The target is 7,8-dihydroneopterin aldolase from Bacillota.

Target sequence: MAKIMLNDMEFITKHGACPHEYEFDQKFKVDVFMYTDCVLEAGATDDLSLTINYADAYDVVADIMYGDHVDLLETLAFRIGTDLLNTYAVIDKVKVEVRKMQPPITGFNGTAAVEVTIKR

Starting binder: GYEIEITRRGFEIRDESGLRTRIEEYAEDIEYFEEKLEEAREAGDERRAELAEEMVETFKELRAEAEERLAEVLAAQ

A model of the two together, with the target as the first chain:
């Protein structure tokens, strides 16, 4: 099964359950993998109408990320995934990873992430 | 109905290049929150000032930890 990927999309906005996450911006990154066989036919025929428009898919992601505040990374990932499935009937499965890039956790010099996979 | 799978993960940065980048990112965080602290104090917003100050302190600690880890990586060369 072929996939279409939007990698490393960056969003500076407010999400999270902590008081500082309601008050201040932080950096999130999002990866999306859209599994669909439409890519094979589009590639074989050089037909733009048979594939997913990357800019439109980005707008779906951005509408969620810049939308209403949510407490959980799971909620962001779930909403992005379900919105993509509802927008593009050709998607069989979507995988969404939402990363909190610089979580302010003493002792943890890393990234926290949630990955949601949704299959039709 | 949909089939749904959720995975949670953390990733720690351990290599020289990643640590140098993260140290710069923490420096930017510190500057951002120092600016927010100053703004909150000028506005008389004590709660917002307290939150910003906690973030400055936390990111200073994280930067120091990343610097220490970088020194350990360089010493192991």
């Amino acid at each position: 099964m072929a996939k279409i990927m939007l990698n490393d999309m960056e969003f500076i906005t407010k999400h999270g359950a902590c008081p500082h996450e309601y008050e201040f911006d932080q950096k999130f990154k999002v990866d999306v993998f859209m599994y669909t066989d439409c890519v094979l036919e589009a590639g074989a025929t050089d037909d733009l109408s048979l594939t997913i428009n990357y800019a439109d898919a980005y707008d779906v992601v951005a509408d969620i990320m810049y939308g209403d505040h949510v407490d959980l990374l799971e909620t962001l990932a779930f909403r992005i995934g379900t919105d993509l499935l509802n927008t593009y009937a050709v998607i069989d499965k979507v995988k969404v990873e939402v990363r909190k890039m610089q979580p302010p956790i003493t002792g943890f010099n890393g990234t926290a992430a949630v990955e949601v996979t949704i299959k039709r | 109905g949909y089939e749904i799978e959720i995975t949670r993960r953390g990733f720690e940065i351990r290599d020289e290049s990643g640590l140098r980048t993260r140290i710069e990112e923490y420096a930017e965080d510190i500057e951002y929150f120092e600016e927010k602290l100053e703004e909150a104090r000028e506005a008389g917003d004590e709660r917002r000032a307290e939150l910003a100050e906690e973030m400055v302190e936390t990111f200073k600690e994280l930067r120091a930890e990343a610097e220490e880890r970088l020194a350990e990586v360089l010493a192991a060369q």

Every structure and binding outcome here is an in silico prediction, not a measurement.

What happens if the binder's lysine 36 goes to glutamine and alanine 52 to glycine?

Prediction: Affinity is expected to stay level. Both helical positions rest against the target's Phe24. Gln36 keeps that contact, while Gly52 nearly loses it. The binder's Met55 now reaches the ring, perhaps compensating. The starting design remains the template for the next step.

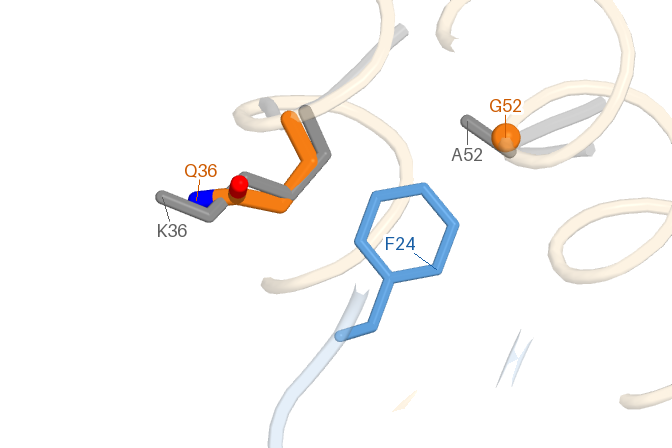
Lysine 36 to glutamine and alanine 52 to glycine beside the target's Phe24, with old side chains gray, new ones orange and target residues blue. Each close-up shows one of several predicted models, with close polar atoms joined by dashes; the text follows the consensus of the predictions, so the two can differ.

How about isoleucine 13 to leucine with phenylalanine 33 to lysine?

Prediction: The pair is predicted to diminish binding sharply. The binder's loop at position 13 loses its backbone hydrogen bond to the target's Asn109. Lys33, in the first helix, still meets the target's Phe24, but a flexible, charged chain may suit that ring less than another aromatic does. Either mutation could be responsible, and both are dropped.

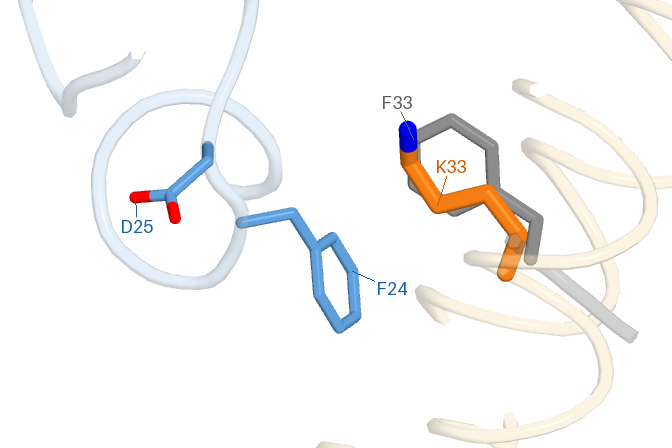
Phenylalanine 33 to lysine, with the target's Phe24 and Asp25.

What comes of changing arginine 9 to isoleucine and phenylalanine 11 to asparagine in the binder's strand?

Prediction: There is little change, and the template stays. Ile9 gives up salt bridges to the target's Glu97 and Glu115 and leans on its Ala113 instead. Both positions keep their backbone hydrogen bonds, to the target's Ala113 and Thr111, suggesting that strand pairing matters more than these side chains.

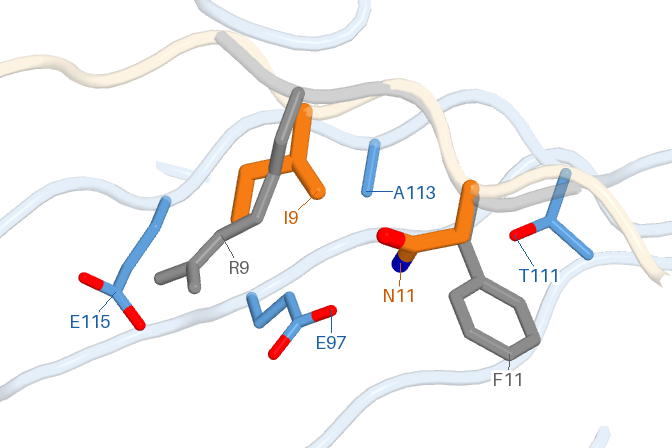
Arginine 9 to isoleucine and phenylalanine 11 to asparagine, with the target's Glu97, Thr111, Ala113 and Glu115.

How does the binder fare with tyrosine 2 to leucine and threonine 7 to glutamate?

Prediction: It finishes about even, so neither is kept. The binder's Tyr2 lies against the target's Thr82, Leu85, Ile118 and Arg120 and hydrogen-bonds to Asn86; leucine reaches only Ile118. Glu7 keeps its backbone pairing with the target's Glu115 but brings like charges together. The contacts don't explain why this costs so little.

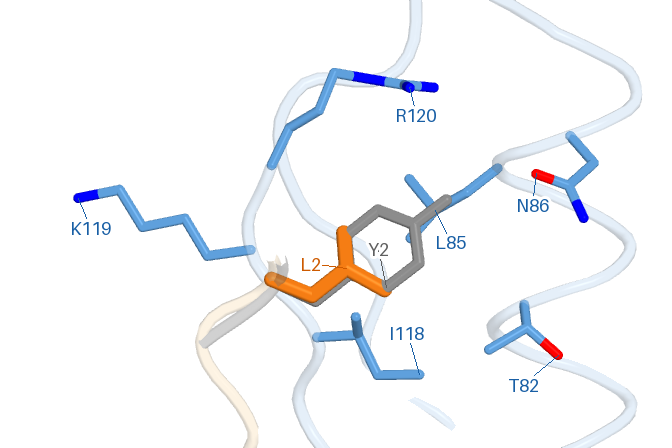
Tyrosine 2 to leucine, with the target's Thr82, Leu85, Asn86, Ile118 and Arg120.

What about aspartate 29 to isoleucine and arginine 69 to asparagine, one in each helix?

Prediction: The computed effect is neutral, leaving the template unchanged. Position 29 trades a hydrogen bond to the target's Gln102 for packing against it. Asn69 hydrogen-bonds to the target's Asn109, which arginine only grazed, while the binder's Glu25 slips off Gln102. Gains and losses may cancel.

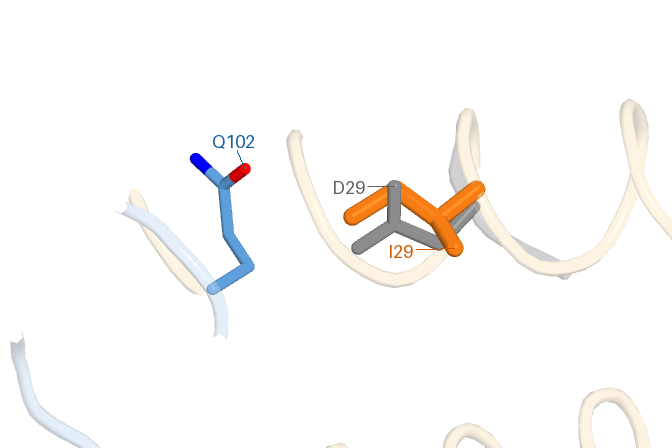
Aspartate 29 to isoleucine beside the target's Gln102.

What follows from glycine 10 to leucine and phenylalanine 33 to tyrosine?

Prediction: This step is predicted to boost binding. Glycine, with no side chain, hardly reaches the target, whereas Leu10 extends from the strand onto the target's Phe108 and Ala112. Tyr33 keeps an aromatic ring against the target's Phe24. The added hydrophobic contact is a plausible cause, though the two mutations are not tested apart. Both enter the template.

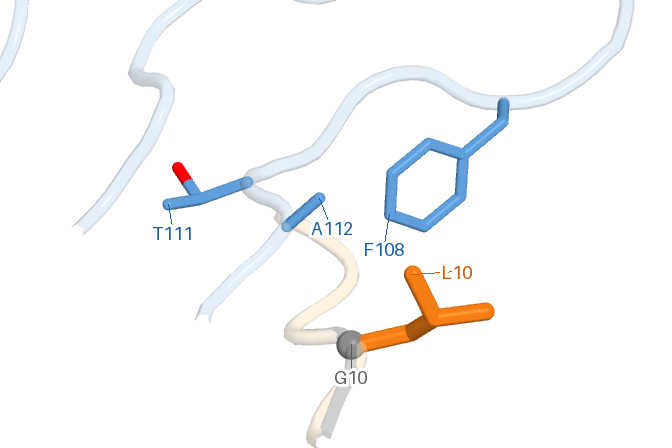
Glycine 10 to leucine, with the target's Phe108, Thr111 and Ala112.

What does tyrosine 2 to tryptophan do alongside leucine 51 to arginine?

Prediction: Modelled affinity holds steady, and neither is adopted. Trp2 covers the same target residues as tyrosine but loses the hydrogen bond to Asn86. Arg51, in the second helix, retains leucine's contacts with the target's Pro19, Glu23 and Phe24 and adds a salt bridge to Glu23. The binder's Arg47 loses its own bridge there, so one seems simply to replace the other.

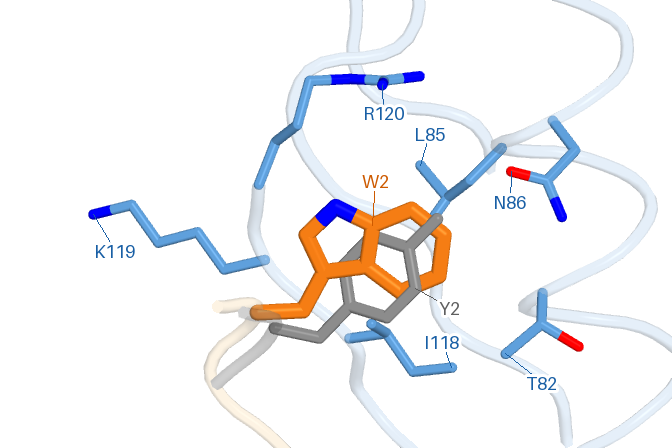
Tyrosine 2 to tryptophan, with the target's Thr82, Leu85, Asn86, Ile118 and Arg120.

Where do isoleucine 6 to leucine and arginine 48 to asparagine lead?

Prediction: The design ties with the template in the prediction and is set aside. Leu6, in the strand, adds the target's Glu74 and Val114 to an existing contact with Val116. Asn48, in the second helix, still hydrogen-bonds to the target's Glu23 but loses the salt bridge and the contact with Phe24, possibly offsetting the extra packing.

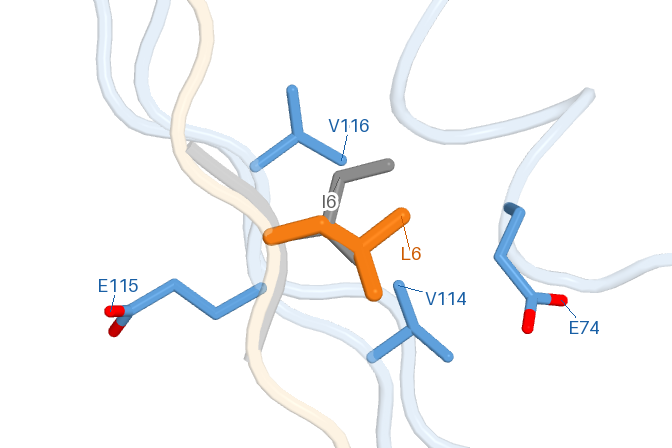
Isoleucine 6 to leucine, with the target's Glu74, Val114 and Val116.

Suppose glutamate 5 goes to tyrosine and glutamate 65 to lysine?

Prediction: No real shift in affinity is expected, and the template stands. Tyr5 keeps the strand's backbone bond to the target's Thr117 and lays its ring on that residue. Lys65, in the second helix, loses glutamate's hydrogen bond to the backbone of the target's Gly107. The binder's Ile13 also loses its bond to the target's Asn109, which therefore appears dispensable here.

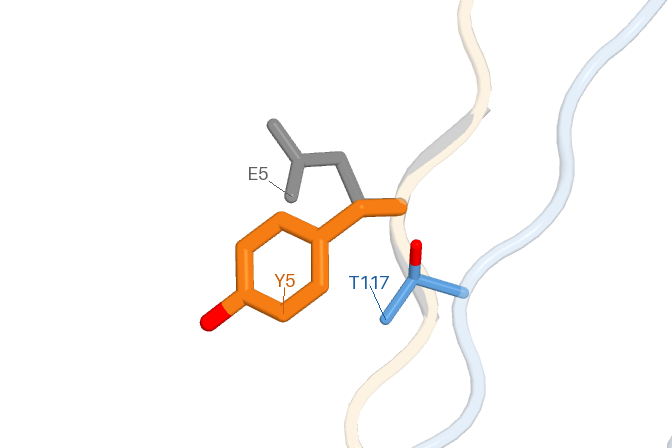
Glutamate 5 to tyrosine beside the target's Thr117.

What is the effect of arginine 8 to glycine with phenylalanine 59 to aspartate?

Prediction: The predicted effect is strongly negative. Gly8 forfeits a salt bridge to the target's Glu74 and may loosen the strand. In the second helix, Phe59 sits against the target's Pro104, a favorable pairing of rings, whereas aspartate makes no lasting contact. Both losses could contribute, and the pair is discarded.

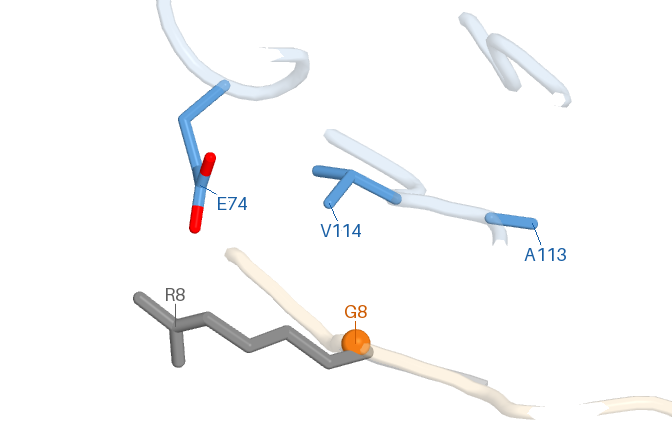
Arginine 8 to glycine, with the target's Glu74, Ala113 and Val114.

How do tyrosine 33 to glycine and leucine 62 to glutamine turn out?

Prediction: They come out far behind in the prediction and are left out. Gly33 abandons the target's Phe24 and may weaken its own helix. Gln62 swaps leucine's contacts with the target's Thr106 and Asn109 for hydrogen bonds to the backbone of Pro103, Ile105 and Phe108. It still touches the target's Pro104, but the binder's Met55 and Phe59 no longer do. The new polar bonds apparently cannot make up for the lost packing.

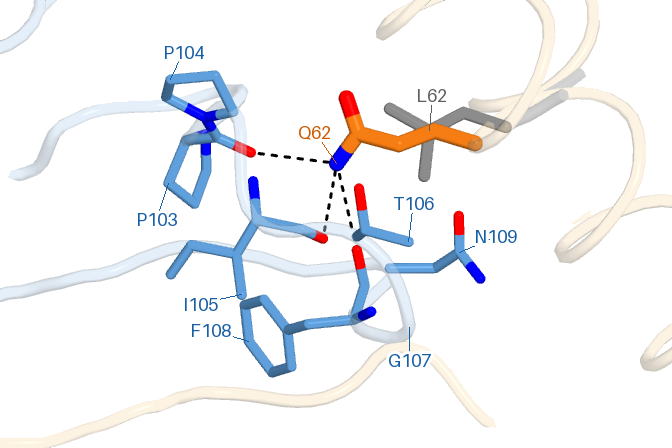
Leucine 62 to glutamine, with the target's loop from Pro103 to Asn109.

What if phenylalanine 59 goes to glutamine and arginine 69 to glutamate?

Prediction: Predicted affinity is much lower, so the template is retained. Gln59, like aspartate, fails to hold the target's Pro104. In this template the binder's Arg69 hydrogen-bonds to the target's Asn109 and Gly107 backbone, and glutamate loses both bonds. Suspicion falls on position 59 again, though the charge reversal may share the blame.

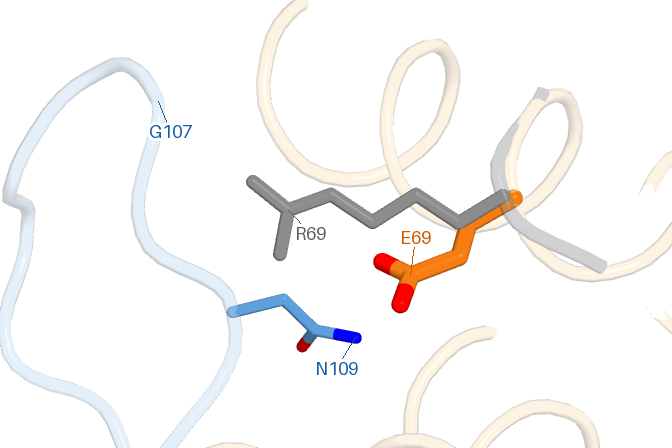
Arginine 69 to glutamate, with the target's Gly107 and Asn109.

What results from threonine 7 to tyrosine and aspartate 29 to tyrosine?

Prediction: These mutations are expected to reduce affinity greatly, and neither is carried forward. Tyr7 keeps its backbone bond to the target's Glu115, and Tyr29 both hydrogen-bonds to and lies against the target's Gln102. The binder's Leu62 loses a backbone bond to the target's Asn109, but that also happened at little cost in the third step. The contacts leave this drop unexplained.

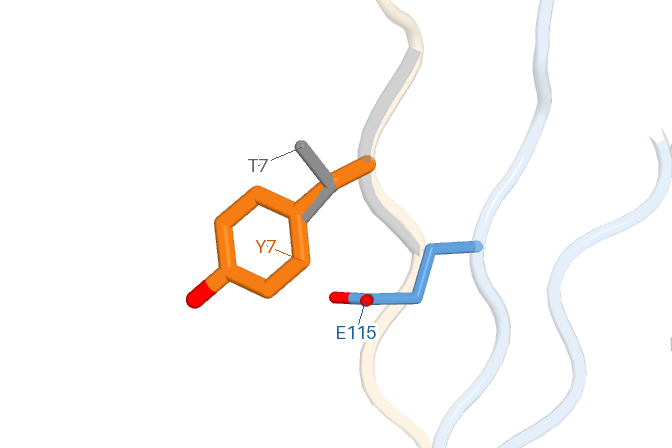
Threonine 7 to tyrosine beside the target's Glu115.

How does isoleucine 4 to valine play out with phenylalanine 59 to leucine?

Prediction: The pair comes out behind in the prediction and is dropped. The shorter Val4, in the strand, keeps the target's Ile118 but no longer reaches Phe78. Leu59 loses the target's Pro104 despite being hydrophobic, hinting that this contact needs phenylalanine's reach or flat face.

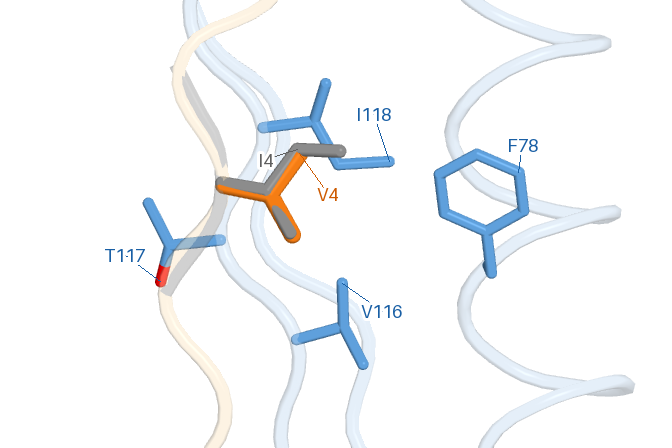
Isoleucine 4 to valine, with the target's Phe78 and Ile118.

What about phenylalanine 11 to aspartate and arginine 22 to methionine?

Prediction: Predicted affinity is higher, and both join the template. Asp11 keeps the backbone pairing with the target's Thr111 but gives up packing on Ala113. In the first helix, Arg22 touched the target's Gln102 and hydrogen-bonded to the backbone of Met101 and Gly110; methionine instead settles against Asn109 and Gly110. The binder's Phe59 also gains contact with the target's Gln102. An uncharged chain may fit this loop better, but neither mutation can be credited alone.

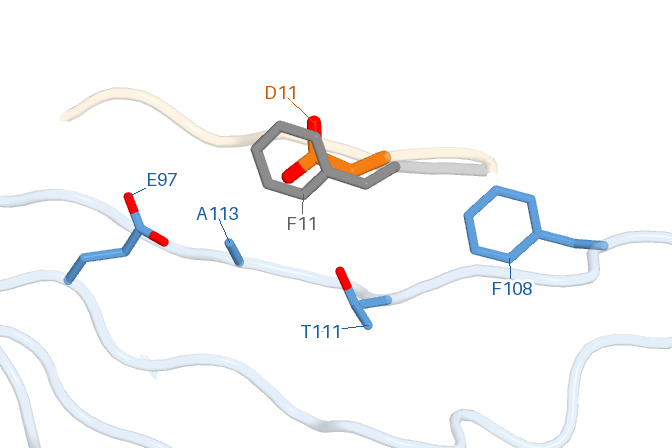
Phenylalanine 11 to aspartate, with the target's Glu97, Phe108, Thr111 and Ala113.

What happens when isoleucine 4 to valine is paired with arginine 69 to lysine?

Prediction: Computed binding is essentially unchanged, and the template stays. Val4 again loses the target's Phe78. Lys69 keeps the hydrogen bond and packing with the target's Asn109 but loses Gly107. Since valine is tolerated here, leucine 59 looks the likelier cause of the earlier decline, although the templates differ.

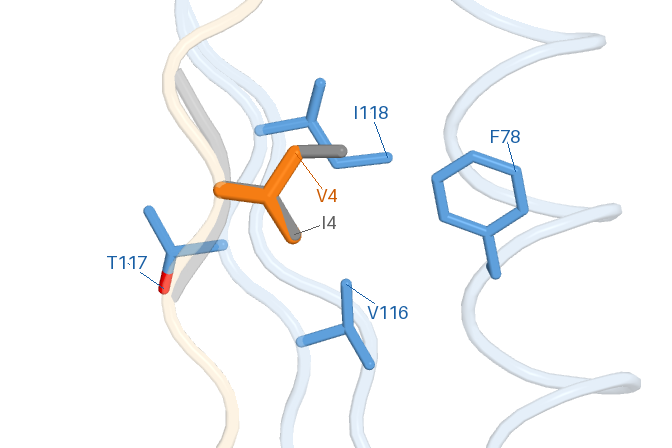
Isoleucine 4 to valine, with the target's Phe78, Val116, Thr117 and Ile118.

The best design carries glycine 10 to leucine, phenylalanine 11 to aspartate, arginine 22 to methionine and phenylalanine 33 to tyrosine. Its predicted affinity is far higher than the starting binder's, and its interface is modelled with confidence.

Final binder: GYEIEITRRLDEIRDESGLRTMIEEYAEDIEYYEEKLEEAREAGDERRAELAEEMVETFKELRAEAEERLAEVLAAQ

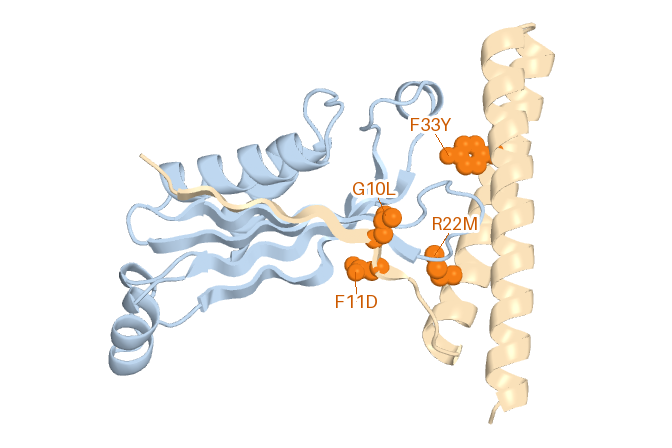
The final complex, with the target pale blue, the binder pale orange and the mutated side chains as orange spheres.

For this target, the predictions favor a binder strand whose odd positions from 3 to 11 pair with the target's backbone from Lys119 back to Thr111. Several of those side chains can vary. Between them, the best design places leucine 10 against the target's Phe108 and Ala112, and arginine 8 against its Glu74.

From the helices, the predictions favor an aromatic at 33 for the target's Phe24, phenylalanine 59 and leucine 62 for its Pro104, and methionine 22 beside its Asn109 and Gly110. A hydrogen-bond donor at 69, whether arginine, lysine or asparagine, suits the target's Asn109.

Every mutation is tested in a pair, so the cautions are inferences. Above all, avoid replacing the binder's Phe59, since all three substitutes lose the target's Pro104 and accompany weaker predicted binding. Be wary too of lysine or glycine at 33, glycine at 8, glutamine at 62, glutamate at 69, and tyrosines together at 7 and 29.